# Covering a Helical Face of a Panacea-Domain Protein

## The surface under the binder

The binder covers a mostly helical face of its target, with a few loop residues at the edges. Greasy side chains run through this face, a tryptophan sits among them, and positively charged arginines and lysines are scattered around. The target is the Antitoxin SocA-like Panacea domain-containing protein from Corynebacterium lowii; the sequence shown may be one domain of it.

Target sequence: MDRRVSAVDVAAYIEGMVSLDEGGAMKIQKLTYYAQAWSLAWRGIPLFDDEVQAWRDGPVVPNLYRENKYKRVNGKLAAASRDLSDVQKAVVEAVVDFYGDFSAQELSDRTHKEEPWQRARRGLKQEERGREVITVKEMRNFYMKQALMEERRSVPSAPSETLSSADVAKVEEVGRQQAKKWAATLEWLKDK

Starting binder sequence: MTEEEEEKLSKMMDAYLESKKVYIEVKEFFGNKEKDEEDREISKIASEVYSEIKKELKEFIKSL

The two are predicted to dock like this:
Amino acid sequence: MDRRVSAVDVAAYIEGMVSLDEGGAMKIQKLTYYAQAWSLAWRGIPLFDDEVQAWRDGPVVPNLYRENKYKRVNGKLAAASRDLSDVQKAVVEAVVDFYGDFSAQELSDRTHKEEPWQRARRGLKQEERGREVITVKEMRNFYMKQALMEERRSVPSAPSETLSSADVAKVEEVGRQQAKKWAATLEWLKDK
Amino acid sequence: MTEEEEEKLSKMMDAYLESKKVYIEVKEFFGNKEKDEEDREISKIASEVYSEIKKELKEFIKSL
């Protein structure tokens, strides 16, 4: 169900979808960051397990930075090894649809104004280098708030959600169990 | 935001995502089928729970 891919796999998919010019490495980093962030906001599931850090010029995936800088073959990311699932592609496509026409600098400037980067950089001046981790929790919390509270045109639109073939085969059995579990969750919420 | 508020937010977001997942699963399984009243009641409950949790989460976020 939830095939975990790498940040390099995501970046390779993005690279085929966007026009890259000067600053392409930074643009790919930011688009890969946003793909992770919005996957967390919409689905609660990260696309990849690679760490994200708050560098001076915005969020960076260090493993992707290393692969992009040192391990390209014929201009392509050599370590990309897995195809994304249809659901994962839909997430990336929605992110690129919204952000893909911004320049690398525009994307960097946007991330500087957002809590995940700012919180990881607390105590540093903009010019100072830092490598603090932007956690999955920080990304989910901020971008889910944006998805719920902001006007539709100011955030990416979530893709239409569908179940995989495997998920559909199991839903009949799970549906009744989920309804019962849900009743318990509802009681928990009433106690708040 | 206090640590207590952060923990509550995280739990509410988990509940929201779970309710959304259940709603989508139920909708895909039952919503396009000519099924009995029980199936429709399950689908209705899932929809109402998802809607109520979303509302509560948004209200909590506004209160912060």
């Amino acid at each position: 169900m939830d095939r975990r891919v790498s940040a390099v796999d995501v970046a390779a998919y993005i690279e085929g979808m966007v026009s890259l010019d000067e600053g392409g490495a930074m643009k790919i980093q930011k688009l890969t960051y946003y793909a992770q962030a919005w996957s967390l906001a919409w689905r609660g599931i990260p696309l990849f397990d690679d760490e994200v850090q708050a560098w001076r010029d915005g969020p960076v995936v260090p493993n992707l930075y290393r692969e992009n800088k040192y391990k390209r073959v014929n201009g392509k990311l050599a370590a990309a090894s897995r195809d994304l699932s249809d659901v994962q592609k839909a997430v990336v496509e929605a992110v690129v649809d919204f952000y893909g026409d911004f320049s690398a600098q525009e994307l960097s400037d946007r991330t500087h104004k957002e809590e995940p980067w700012q919180r990881a950089r607390r105590g540093l001046k903009q010019e100072e280098r830092g490598r603090e981790v932007i956690t999955v929790k920080e990304m989910r919390n901020f971008y889910m708030k944006q998805a719920l509270m902001e006007e539709r045109r100011s955030v990416p639109s979530a893709p239409s959600e569908t179940l995989s073939s495997a998920d559909v085969a199991k839903v009949e059995e799970v549906g009744r169990q989920q309804a019962k579990k849900w009743a318990a969750t509802l009681e928990w919420l009433k106690d708040k | 935001m206090t640590e207590e508020e952060e923990e509550k937010l995280s739990k509410m977001m988990d509940a929201y995502l779970e309710s959304k997942k259940v709603y989508i699963e139920v909708k895909e399984f039952f919503g396009n089928k000519e099924k009995d009243e029980e199936d429709r009641e399950i689908s209705k409950i899932a929809s109402e729970v998802y809607s109520e949790i979303k509302k509560e989460l948004k209200e909590f976020i506004k209160s912060l």

Structures and binding effects here are all computed, not measured. Whether any design really binds is unknown.

The binder is a 64-residue minibinder with two helices. In the starting model, helix 1 lays M13, Y16 and L17 near the target's M144, while S19 and V22 reach the target's W182. Helix 2 adds V49 and I53 at W182, and L57, K58 and I61 along the target's L148 and M149. Charged pairs frame these contacts: binder D14 with target R140, and binder E38 with target R176.

Each design below is compared with the baseline, the best design so far. The starting binder is the first baseline.

## Around M144 and W182

Q: M13 and V22 both sit on helix 1, M13 against the target's N141 and M144, V22 against its Q178 and W182. Would the M13S/V22I variant be preferred over the baseline for engaging the target?

A: No, the baseline is predicted to bind far better, and it stays. S13 keeps M144 but loses N141, and I22 keeps Q178 but loses W182. Serine is small and polar, so it probably offers greasy M144 less than methionine does. The two substitutions came together, so their shares can't be separated.

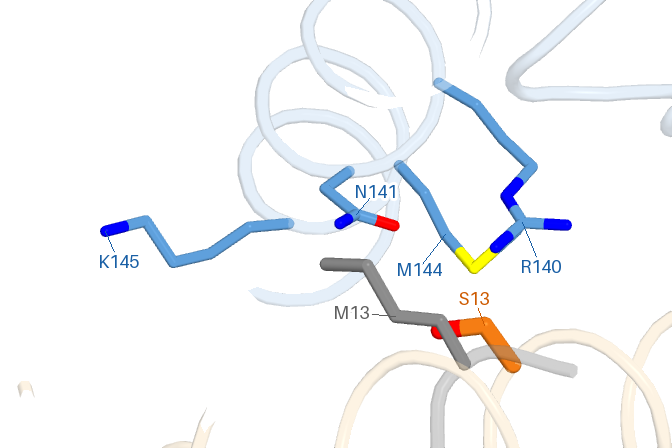
M13S in close-up, with the old side chain gray, the new one orange, and target residues R140, N141, M144 and K145 blue. Dashes in these pictures mark polar contacts in a single prediction; some don't hold up in repeat predictions, and the text doesn't count them.

Q: The next design changes V22 again and also E34, a loop residue with no steady target contact. True or false: with V22F/E34N, the binder no longer binds the target as well as the baseline.

A: False; it is predicted to bind better, and it becomes the new baseline. F22 keeps Q178 and W182 and adds A179, while N34 still touches nothing steadily. On helix 2, I42 gains A179, and I45 gains W182 and A183. K11 loses W188, and K20 loses its salt bridge with E161. A larger, aromatic side chain likely suits W182 better, though E34N was not tested apart.

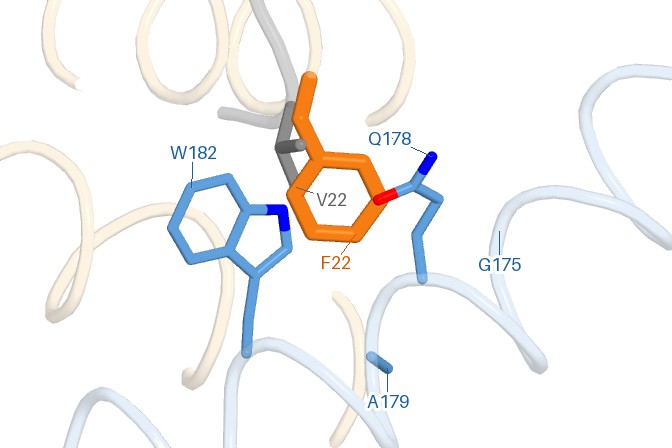
V22F in close-up, with target residues G175, Q178, A179 and W182.

## From the L163 loop to K190

Q: E28 and F29 lie toward the end of helix 1. E28 touches the target's L163, and F29 touches V168, V171 and E172. Does E28L/F29H improve complementarity at the interface with the target?

A: No, predicted binding is about unchanged, so the baseline stays. L28 keeps L163 and adds E161 and T162, whereas H29 gives up V168. Elsewhere, two like-charged pairs draw close: binder K21 with target K170, and binder E25 with target D167. Gains and losses may simply offset each other.

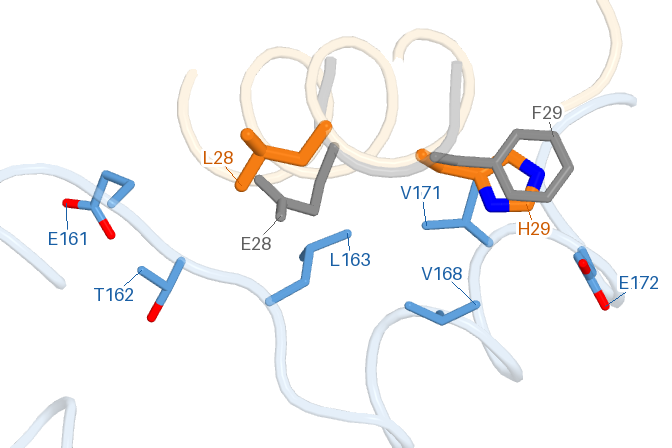
E28L and F29H in close-up, with target residues E161, T162, L163, V168, V171 and E172.

Q: M13 faces the target's N141 and M144 from helix 1, and E52 faces L186 and L189 from helix 2. Does M13D/E52I reduce the binder's affinity for the target?

A: Yes, by a large margin in the prediction, and the baseline is kept. The model is too unsure of the binder's placement for new contacts to be read at either site. A plausible reason is that a negative charge makes a poor partner for greasy M144, but E52I may contribute too.

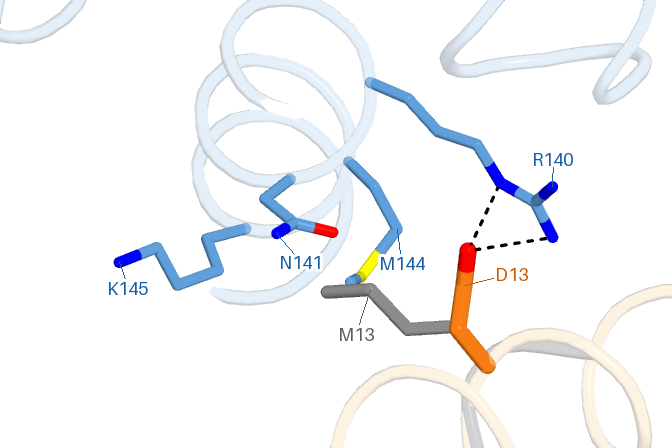
M13D in close-up, with target residues R140, N141, M144 and K145.

Q: I24, on helix 1, rests against the target's E161. E48, on helix 2, touches L186 and forms a salt bridge with K190. Is binding to the target preserved, improved, or reduced following I24N/E48V?

A: Reduced, and greatly so by prediction; the baseline remains. N24 makes only glancing contact with E161. V48 still meets L186 but has no charge to pair with K190, which probably costs some attraction. Helix 2 also loses contacts from E38 to R176, I42 to A179 and I45 to A183. How much each substitution matters is not resolved.

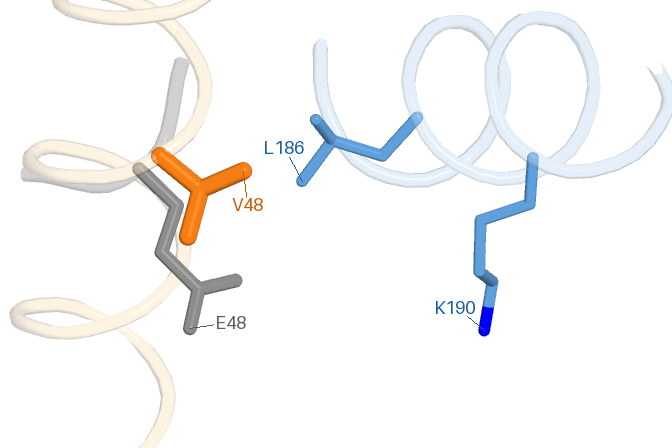
E48V in close-up, with target residues L186 and K190.

## Both helices against the 178–192 stretch

Q: F22 touches the target's Q178, A179 and W182. E56, on helix 2, touches L189 and forms a salt bridge with K192. Would the F22W/E56Y variant be preferred over the baseline for engaging the target?

A: No, the baseline is expected to bind better and is retained. W22 holds Q178 and W182 but drops A179. Y56 moves to K190, losing L189 and the salt bridge, since tyrosine carries no negative charge to offer K192. I42 and I45 also lose their contacts with A179, W182 and A183. The pair doesn't show which substitution weighs more.

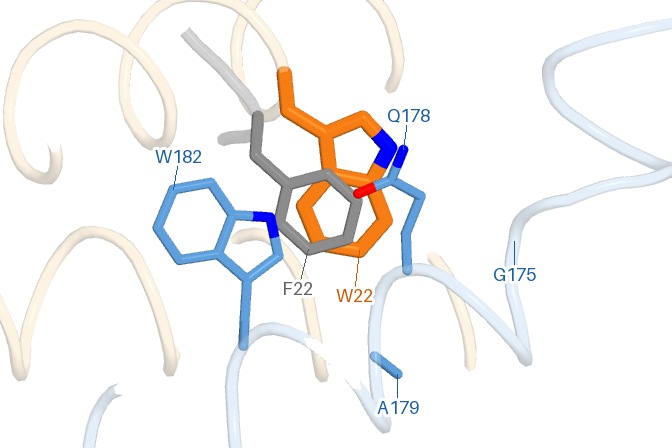
F22W in close-up, with target residues G175, Q178, A179 and W182.

Q: Y16 and S19 are both on helix 1, Y16 against the target's M144 and L148, S19 against W182. True or false: with Y16K/S19P, the binder no longer binds the target as well as the baseline.

A: True, it is predicted to bind far less well, and the baseline stands. The variant's placement is too uncertain to give reliable contacts. Proline tends to disrupt a helix, which may be part of the cause, but Y16K also puts a charge where an aromatic ring met greasy residues.

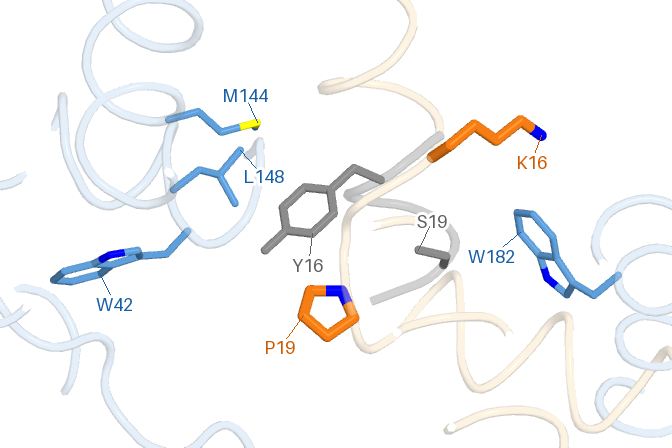
Y16K and S19P, the variant laid onto the earlier design's pose, with target residues W42, M144, L148 and W182.

Q: E25, on helix 1, touches the target's L163 and V171. E38, near the start of helix 2, contacts R176 and forms a salt bridge with it. Does E25Q/E38D improve complementarity at the interface with the target?

A: No, predicted binding is about the same, and the baseline carries on. Q25 keeps L163, loses V171, and hydrogen-bonds to the backbone of D167. D38 keeps the salt bridge with R176, as its charge would allow. V26 and F30 both pick up contact with V171, which may help make up for what Q25 loses.

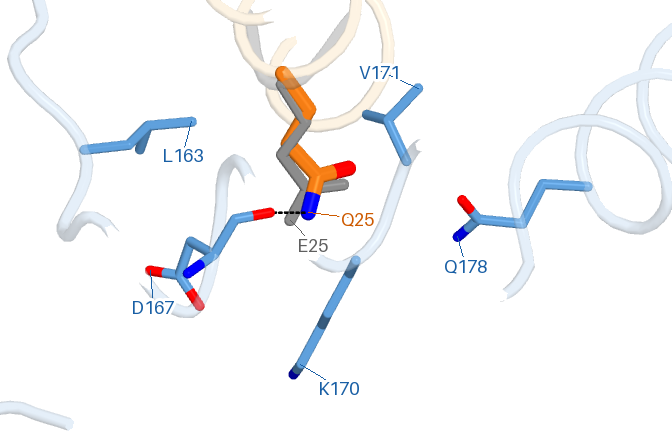
E25Q in close-up, with target residues L163, D167, K170, V171 and Q178.

Q: S10 sits early on helix 1 and hydrogen-bonds to the target's R140, partly through its own backbone. F29 touches V168, V171 and E172. Does S10T/F29L reduce the binder's affinity for the target?

A: No, the prediction leaves it about as it is, and the baseline is unchanged. T10 loses the hydrogen bonds and only brushes K137, R140 and N141. L29 loses V168 but keeps V171 and E172, perhaps because leucine is still greasy. Why the lost hydrogen bonds cost so little is not clear from the contacts.

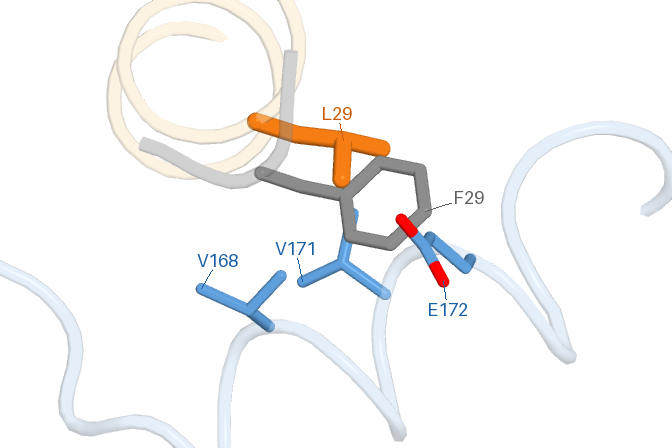
F29L in close-up, with target residues V168, V171 and E172.

## W182 and its neighbors

Q: F22 and E56 change together again, F22 at the target's Q178, A179 and W182, and E56 at L189 and K192. Is binding to the target preserved, improved, or reduced following F22I/E56I?

A: Reduced, with a large predicted loss, so the baseline holds. I22 keeps only Q178, and I56 keeps L189 without the salt bridge to K192. New contacts from K8 to W188, M12 to L189 and E18 to Q178 don't make up the difference. Isoleucine is smaller than phenylalanine and not aromatic, so it is likely a weaker partner for W182, though E56I clouds the comparison.

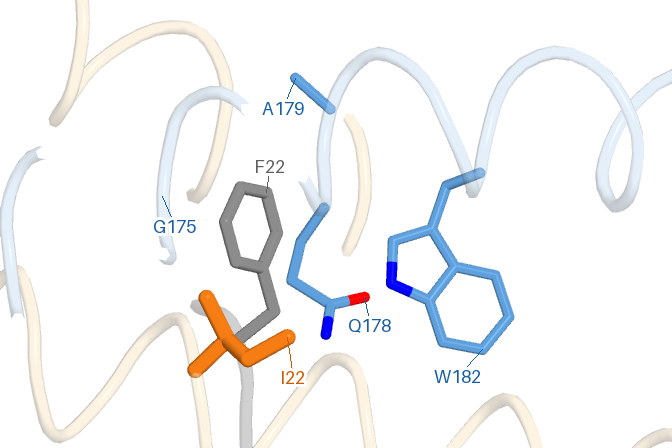
F22I in close-up, with target residues G175, Q178, A179 and W182.

Q: This design alters F22 along with E25, which touches the target's L163 and V171. Would the F22W/E25V variant be preferred over the baseline for engaging the target?

A: No, the baseline is predicted to bind better and stays in place. W22 again loses A179 while keeping Q178 and W182. V25 keeps both of its contacts, so they show no cause. Farther along, E48 loses its salt bridge with K190, a lost charge pairing that may matter.

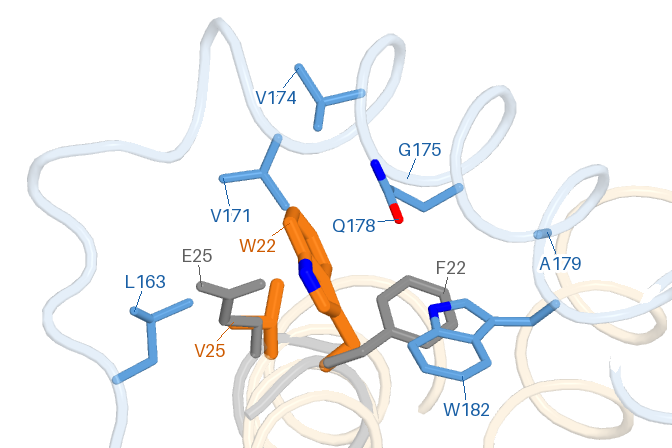
F22W and E25V in close-up, with target residues L163, V171, V174, G175, Q178, A179 and W182.

Q: E25 meets the target's L163 and V171 from helix 1, while I45 meets A179, W182 and A183 from helix 2. True or false: with E25I/I45L, the binder no longer binds the target as well as the baseline.

A: True, it is modelled as binding less well, and the baseline is not replaced. Both new side chains keep every contact of the old ones, so the contacts at these sites don't explain the result. Elsewhere, E38 loses its packing on R176, I42 loses A179 and K58 loses L148.

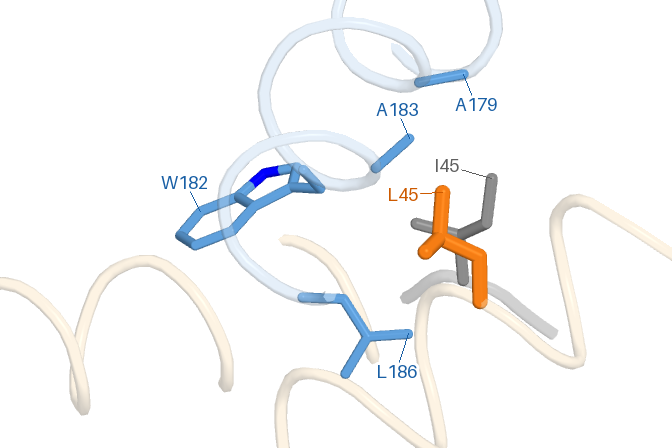
I45L in close-up, with target residues A179, W182, A183 and L186.

## The start of helix 1 and the outer edges

Q: E6 and A15 are on helix 1. E6 makes only marginal contact with the target's R119, and A15 only marginal contact with W182. Does E6D/A15E improve complementarity at the interface with the target?

A: Yes, binding is predicted to improve, and this design becomes the new baseline. D6 forms a salt bridge with K137, and E15 now packs against W182. S10 trades its hydrogen bond with R140 for one with N141, and M13 adds R140. The new pairing of opposite charges at K137 is a likely contributor, but neither substitution was tried alone.

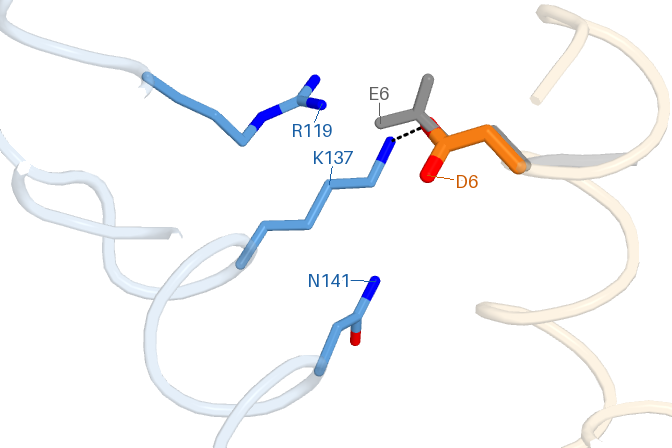
E6D in close-up, with target residues R119, K137 and N141.

Q: E15 now packs on the target's W182, and E48 touches L186 and forms a salt bridge with K190. Does E15P/E48D reduce the binder's affinity for the target?

A: Yes, the predicted drop is large, and the baseline stays. P15 barely reaches W182. D48 keeps L186 but loses K190, perhaps because aspartate is shorter than glutamate. D6 switches from K137 to R119, and K20 loses its hydrogen bond to the backbone of W42. The effects of the two substitutions remain tangled.

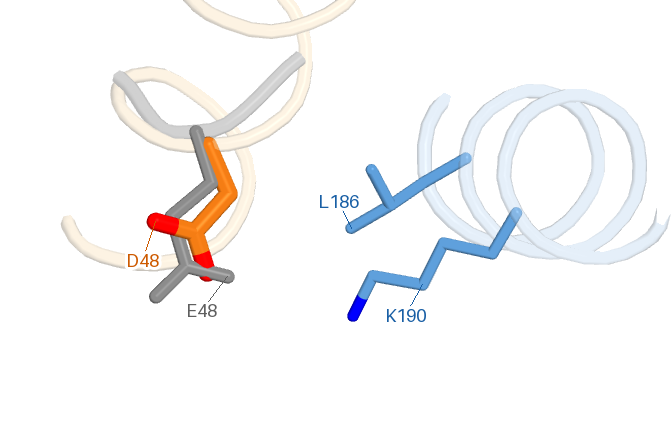
E48D in close-up, with target residues L186 and K190.

Q: F22 is at the target's Q178, A179 and W182, and I61, near the end of helix 2, is at K145 and M149. Is binding to the target preserved, improved, or reduced following F22R/I61V?

A: Reduced, and by a wide predicted margin; the baseline is kept. R22 retains only W182, while V61 keeps both of its contacts. A charged side chain is probably a poor replacement for an aromatic one here. E15 also loses W182, and M13 loses R140. The contacts point toward position 22 without proving it.

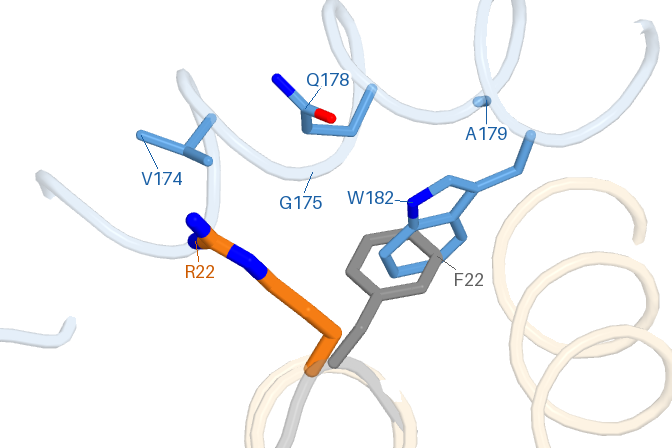
F22R in close-up, with target residues V174, G175, Q178, A179 and W182.

Q: S19 packs on the target's W182 from helix 1, and K62 packs on M149 from near the end of helix 2. Would the S19A/K62R variant be preferred over the baseline for engaging the target?

A: No; neither is predicted to bind clearly better, so the baseline is retained. A19 still packs on W182, and R62 still packs on M149. Both replacements resemble the originals in size, and R62 keeps the positive charge, which may be why little changes.

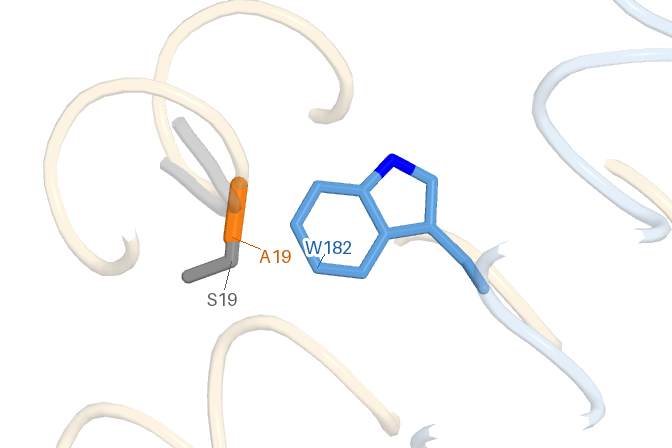
S19A in close-up, with target residue W182.

## The whole interface

The overall best is the E6D/A15E design, which also carries V22F/E34N. It is predicted to bind far better than the starting binder.

Final binder sequence: MTEEEDEKLSKMMDEYLESKKFYIEVKEFFGNKNKDEEDREISKIASEVYSEIKKELKEFIKSL

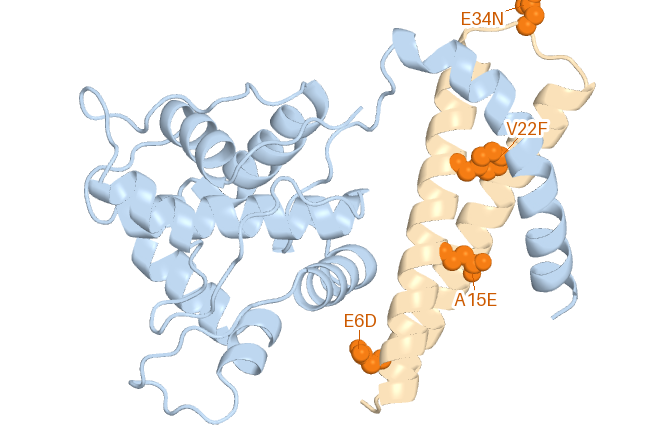
The whole final complex, target pale blue and binder pale orange, with the side chains that differ from the start as orange spheres.

## What this target wants from a binder

The predictions favor phenylalanine at position 22, where it meets the target's Q178, A179 and W182. Valine came before it, and isoleucine, tryptophan and arginine all fared worse in its place, though always alongside another substitution. Nearby, greasy M13 faces M144, and the predictions advise against serine or aspartate there, with the same caution about paired changes.

Charge matters at the edges. The predictions favor glutamate at 48, opposite K190, and at 56, opposite K192; every design that replaced either one scored worse, again in pairs. An acidic residue at 38 suits R176, and aspartate serves about as well as glutamate. Aspartate at 6, opposite K137, and glutamate at 15, against W182, arrived together in a better design, so their separate worth is open.

Some positions look forgiving. Position 29 accepts histidine or leucine, 10 accepts threonine, 19 accepts alanine and 62 accepts arginine, all with little predicted change. Position 25 tolerates glutamine, while the designs with valine or isoleucine there did worse for reasons the contacts don't show.

Proline within helix 1 is best avoided: both designs containing it, at 19 and at 15, are predicted to lose heavily, although each carried a second substitution.